Scientist: The target is a ubiquitin-like domain-containing protein from Mesangiospermae, possibly just one domain of it: MRKRLMQAMYIRVKRNKTTYFIQCDPTETTLSIKQKLHSLVDQPPGNQQLILLATTEVVLDDSKTLADQKVENDAVVALTLRKGFVLL

The starting minibinder is: MTKFEKLLPKVIKKVFGKSEKEQQRTLDDYKNAPPKQQRPLQEILALLAEQSGVDTGGFNPNQ

Colleague: All structures here are computed, and the verdicts on binding are predicted from them rather than measured.

Scientist: What happens with methionine in place of the binder's Phe16?

Colleague: It is a predicted loss, so the start remains the running best. Phe16, in helix 1, rests against the target's Tyr10 and Asn73. With methionine the binder cannot be placed reliably, which suggests that this design depends on the rigid ring.

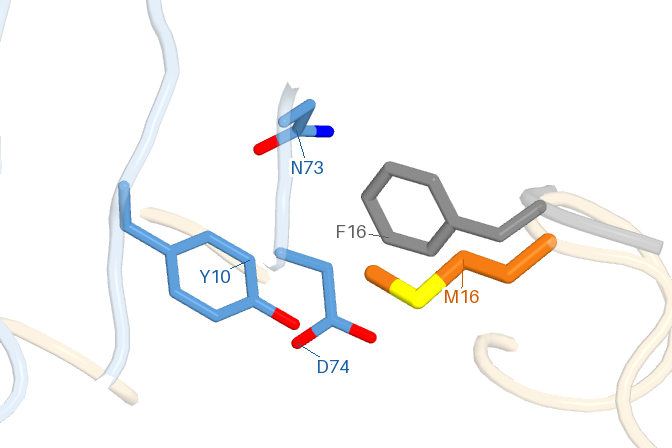
Methionine (orange) in place of Phe16 (gray), with target residues Tyr10, Asn73 and Asp74 in blue. Throughout, dashed lines are the polar contacts of just the one model drawn; the text counts only contacts that most of the models share.

Scientist: And isoleucine in place of Leu48, in helix 3?

Colleague: A predicted gain makes this the running best. Leucine has no consistent partner, whereas isoleucine lies against the target's Ala8 and Tyr10, and the binder's Gln51 gains a hydrogen bond to Ala8's backbone. Branching nearer the main chain may fit this nonpolar patch better.

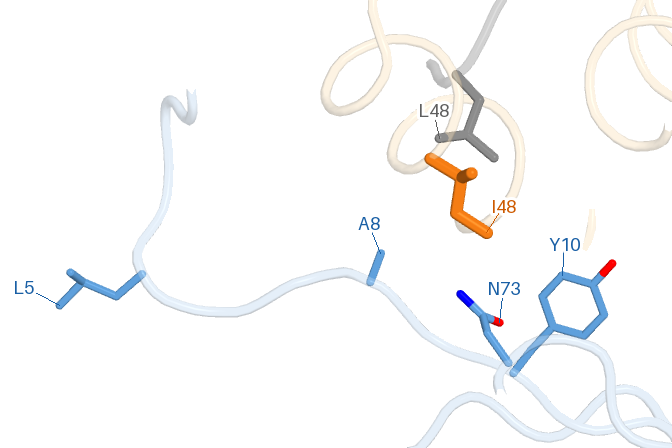
Isoleucine in place of Leu48, near the target's Leu5, Ala8, Tyr10 and Asn73.

Scientist: What about leucine in place of Ile12, in helix 1?

Colleague: That brings a large predicted gain and is carried forward. Isoleucine only grazes the target's Tyr10, Arg12 and Asp74. Leucine settles against Asp74, which also gains packing and a hydrogen bond from the binder's Thr26. Leucine's shape may seat this region better, although some contacts go, including the salt bridge from the binder's Lys18 to Asp74.

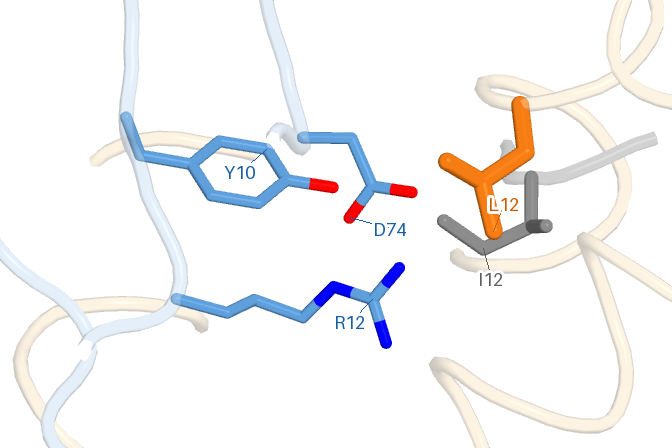
Leucine in place of Ile12, with the target's Tyr10, Arg12 and Asp74.

Scientist: How does tyrosine in place of Arg25 fare?

Colleague: The predicted loss is large, and arginine stays. From helix 2, Arg25 just brushes the target's Arg12. The tyrosine candidate has no dependable placement on the target, so contacts cannot explain the drop.

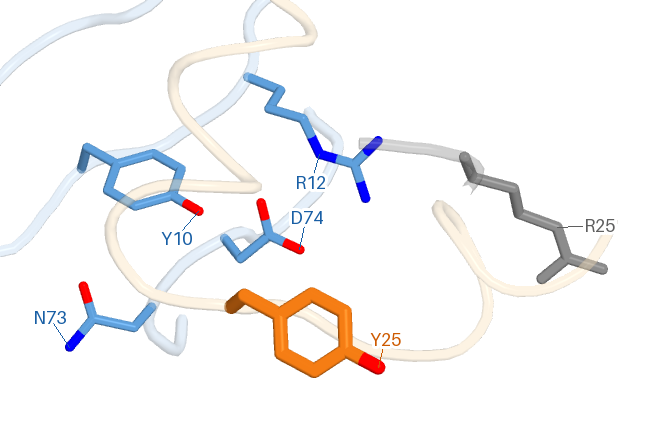
Tyrosine in place of Arg25, laid onto the earlier pose, with the target's Tyr10, Arg12, Asn73 and Asp74.

Scientist: And asparagine in place of Ser52?

Colleague: The prediction is essentially unchanged, so serine remains. Neither polar side chain at this helix 3 position engages the target steadily. The binder's Leu45 loses contact with the target's Tyr10 at no evident cost.

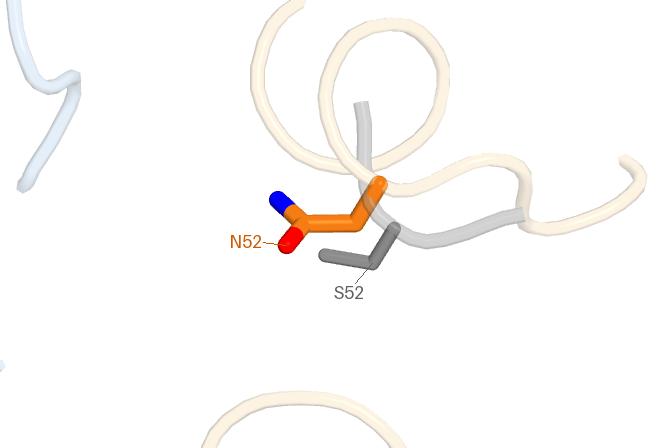
Asparagine in place of Ser52, with no target residue close enough to show.

Scientist: What does isoleucine in place of Leu45 do?

Colleague: It comes out about level and is not kept. Both side chains reach from helix 3 to the target's Tyr10, so either greasy shape seems adequate.

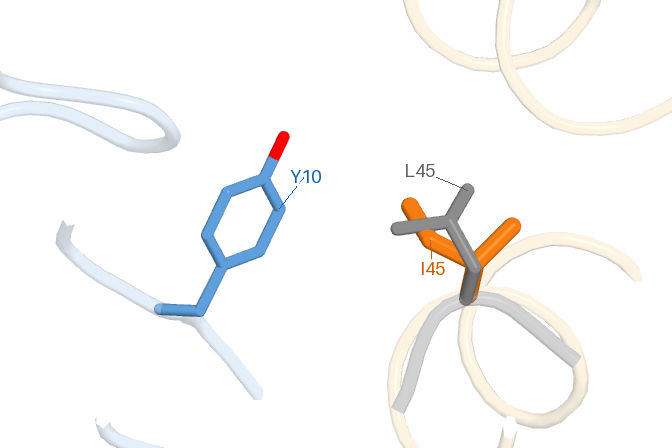
Isoleucine in place of Leu45, beside the target's Tyr10.

Scientist: How about glutamine in place of Pro40, also in helix 3?

Colleague: This candidate is a predicted gain and becomes the running best. Proline skims the target's Phe21, and glutamine only skims Phe21 and Gln23. Elsewhere, the binder's Pro34 and Ile44 gain packing against the target's Thr18 and Phe21 respectively, and the binder's Gln37 hydrogen-bonds to Phe21's backbone. Removing proline's backbone constraint may help these neighbours settle.

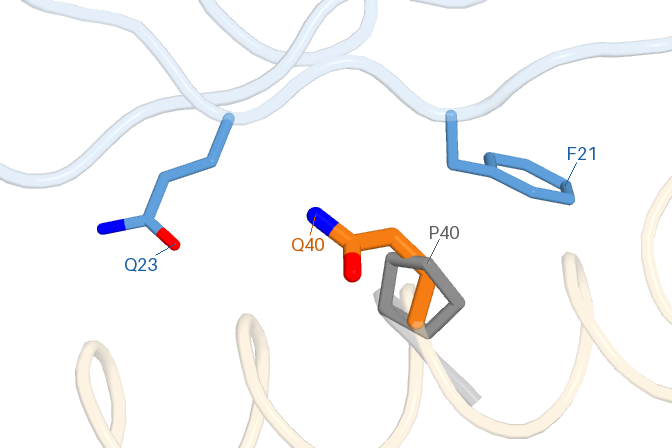
Glutamine in place of Pro40, with the target's Phe21 and Gln23.

Scientist: What follows from tryptophan in place of Thr26, in helix 2?

Colleague: A large predicted loss, so threonine is retained. Threonine nestles against the target's Arg12 and Asp74, hydrogen-bonding to both. Tryptophan bonds to the target's Tyr10 and Asp74 and touches Arg12 and Phe21, but gives up the Arg12 hydrogen bond. The binder's Leu12 and Ile44 lose packing, and its Lys18 approaches the like-charged Arg12. The bulky ring probably disturbs the surrounding fit.

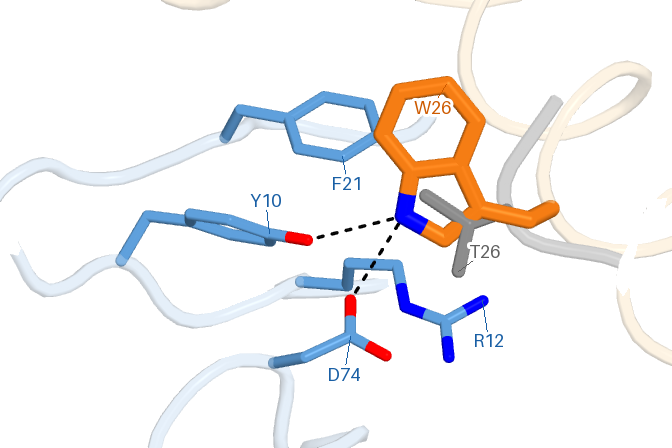
Tryptophan in place of Thr26, among the target's Tyr10, Arg12, Phe21 and Asp74.

Scientist: And glutamate in place of Arg25?

Colleague: There is no appreciable predicted change, and the running best stands. An acid might be expected to attract the target's Arg12, but glutamate, like arginine, hardly reaches it.

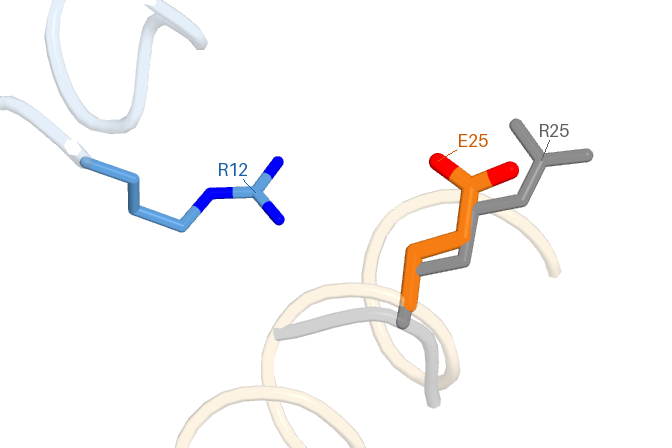
Glutamate in place of Arg25, near the target's Arg12.

Scientist: What about serine in place of Leu8, in helix 1?

Colleague: The mutation gives a large predicted loss and is dropped. Leucine makes only glancing contact with the target's Tyr10, and serine makes none that lasts. Yet the binder's Leu12 lets go of the target's Asp74, and the binder's Phe16 and Lys18 lose contacts with the target's Asn73. Leu8 may support the fold that positions them, a job ill suited to a small polar residue.

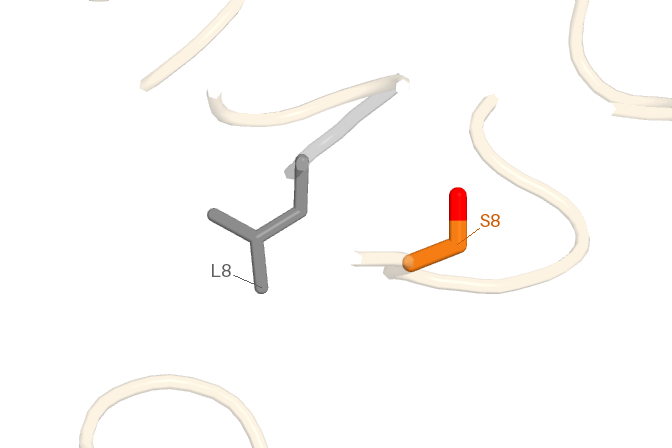
Serine in place of Leu8, with the old binder laid onto the new pose and no target residue near enough to draw.

Scientist: How does valine in place of Ala33, in the loop before helix 3, compare?

Colleague: It is roughly a predicted tie, so alanine stays. Alanine lightly touches the target's Thr19 and Phe21, while valine sits against Thr19. The binder's Gln37 shifts its hydrogen bonding to the target's Thr18 and Thr19, and the binder's Gln40 takes over at Phe21's backbone. These exchanges apparently balance.

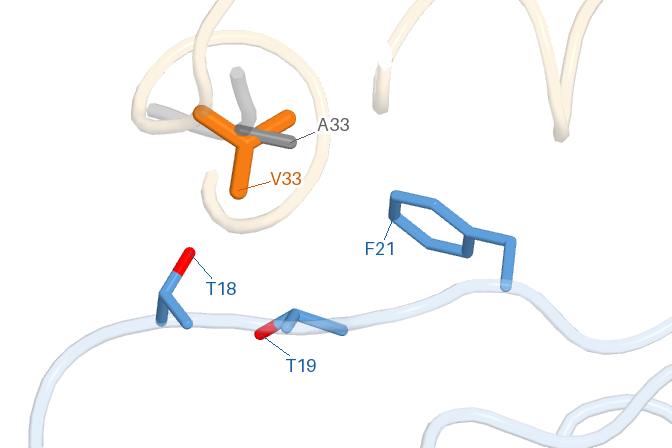
Valine in place of Ala33, with the target's Thr18, Thr19 and Phe21.

Scientist: And valine in place of Gln37, in helix 3?

Colleague: A large predicted loss rules it out. Glutamine leans on the target's Tyr20 and hydrogen-bonds to Phe21's backbone. Valine touches both residues, but its side chain cannot form that bond, which is the likely cost.

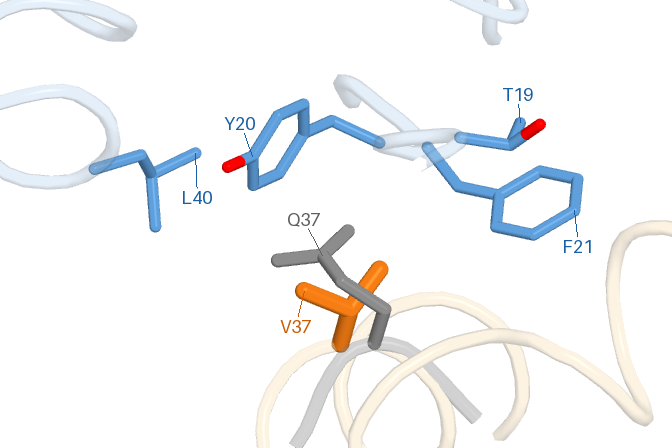
Valine in place of Gln37, with the target's Thr19, Tyr20, Phe21 and Leu40.

Scientist: What happens with lysine in place of Leu41?

Colleague: This is also a large predicted loss, and leucine stays. From helix 3, Leu41 lies against the target's aromatic Tyr10 and Phe21. With lysine the binder docks differently, forming a salt bridge to the target's Glu57. A charge is probably unwelcome on the aromatic patch.

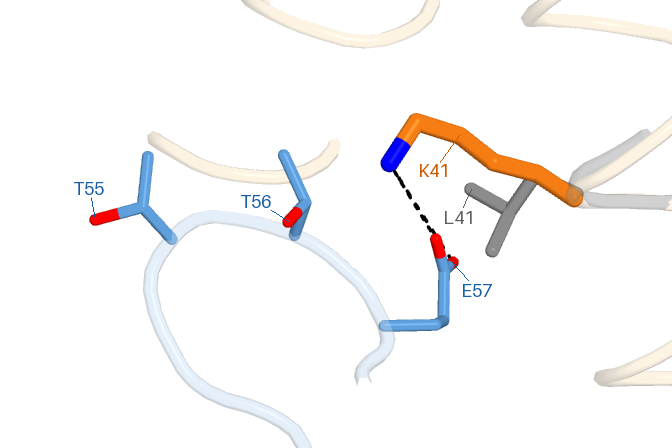
Lysine in place of Leu41, with the old binder laid onto the new pose, near the target's Thr55, Thr56 and Glu57.

Scientist: What about aspartate in place of Arg25?

Colleague: The prediction holds about even, and the mutation is not adopted. Aspartate's contact with the target's Arg12 is as marginal as arginine's, though the binder's Asp29 gains packing there. Since both acids are tolerated, tyrosine's loss more likely reflects its ring than the missing positive charge.

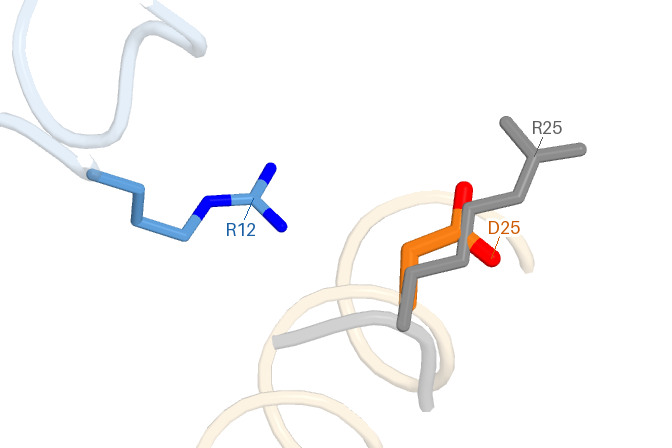
Aspartate in place of Arg25, near the target's Arg12.

Scientist: And glutamate in place of Gln37?

Colleague: Neither a predicted gain nor a loss, so glutamine remains. Glutamate keeps the contact with the target's Tyr20 and the hydrogen bond to Phe21's backbone. The binder's Pro34 leaves the target's Thr18 with either glutamate or valine here, so the hydrogen bond better explains their difference.

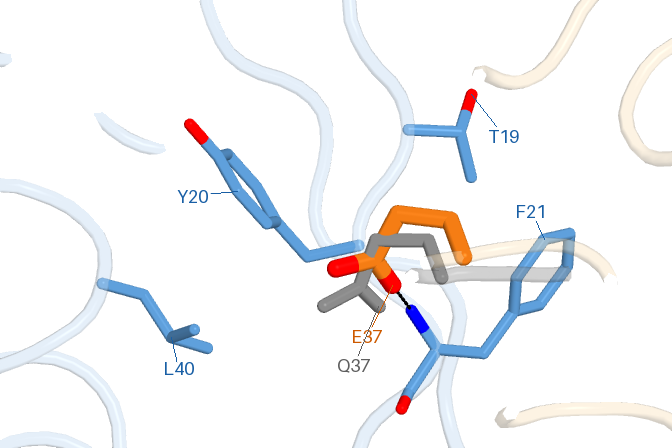
Glutamate in place of Gln37, with the target's Thr19, Tyr20, Phe21 and Leu40.

Scientist: What does methionine in place of Phe16 do in the running best?

Colleague: Here it yields a predicted gain and is kept. Phenylalanine touches the target's Tyr10, Asn73 and Asp74, and methionine keeps Tyr10 and Asn73, so contacts alone do not explain it. The same mutation is a predicted loss in the starting design. Leu12, Gln40 and Ile48 may now steady the binder enough to suit a flexible side chain, though none can be singled out.

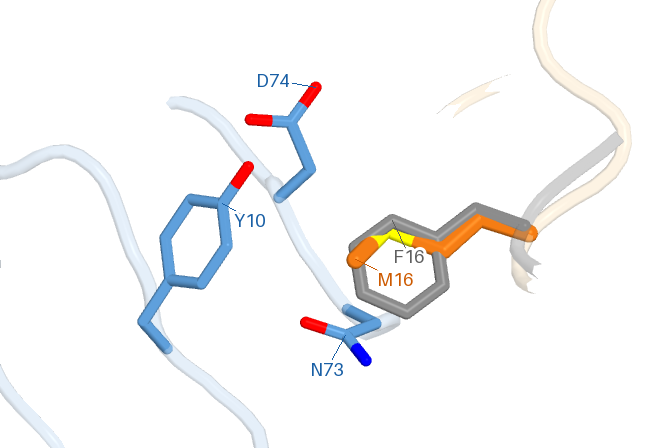
Methionine in place of Phe16, with the target's Tyr10, Asn73 and Asp74.

Scientist: Which candidate is best overall?

Colleague: That last one, a large predicted gain over the start, carrying Leu12, Met16, Gln40 and Ile48: MTKFEKLLPKVLKKVMGKSEKEQQRTLDDYKNAPPKQQRQLQEILALIAEQSGVDTGGFNPNQ

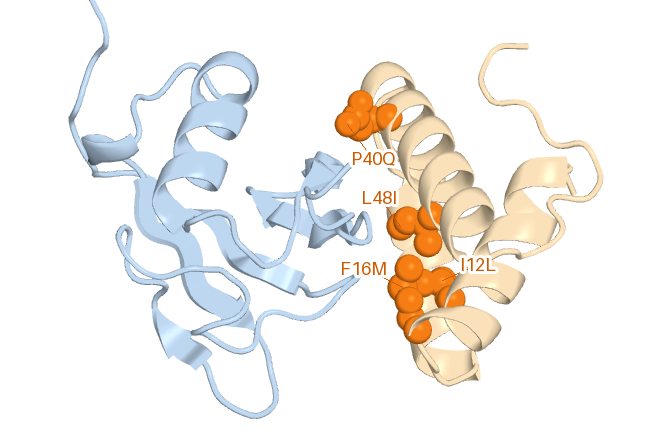
The final complex, with the target pale blue, the binder pale orange and side chains that differ from the start as orange spheres.

Scientist: So what does this target want from a binder?

Colleague: The predictions favor nonpolar side chains at binder positions 41, 44 and 48, covering the target's Ala8, Tyr10 and Phe21. They favor leucine at 12 beside the target's Asp74 and, with the other retained mutations, methionine at 16 against its Tyr10 and Asn73.

Among polar contacts, the best candidate has a small hydrogen-bonding residue at 26 for the target's Arg12 and Asp74, and an acid at 29, never varied here, for its Arg12 and Lys14. Glutamine or glutamate suits position 37, reaching the target's Phe21 backbone, and glutamine is preferred to proline at 40.

The predictions disfavor lysine at binder position 41, tryptophan at 26 and valine at 37. They also disfavor serine at 8 and tyrosine at 25, even though those positions scarcely meet the target.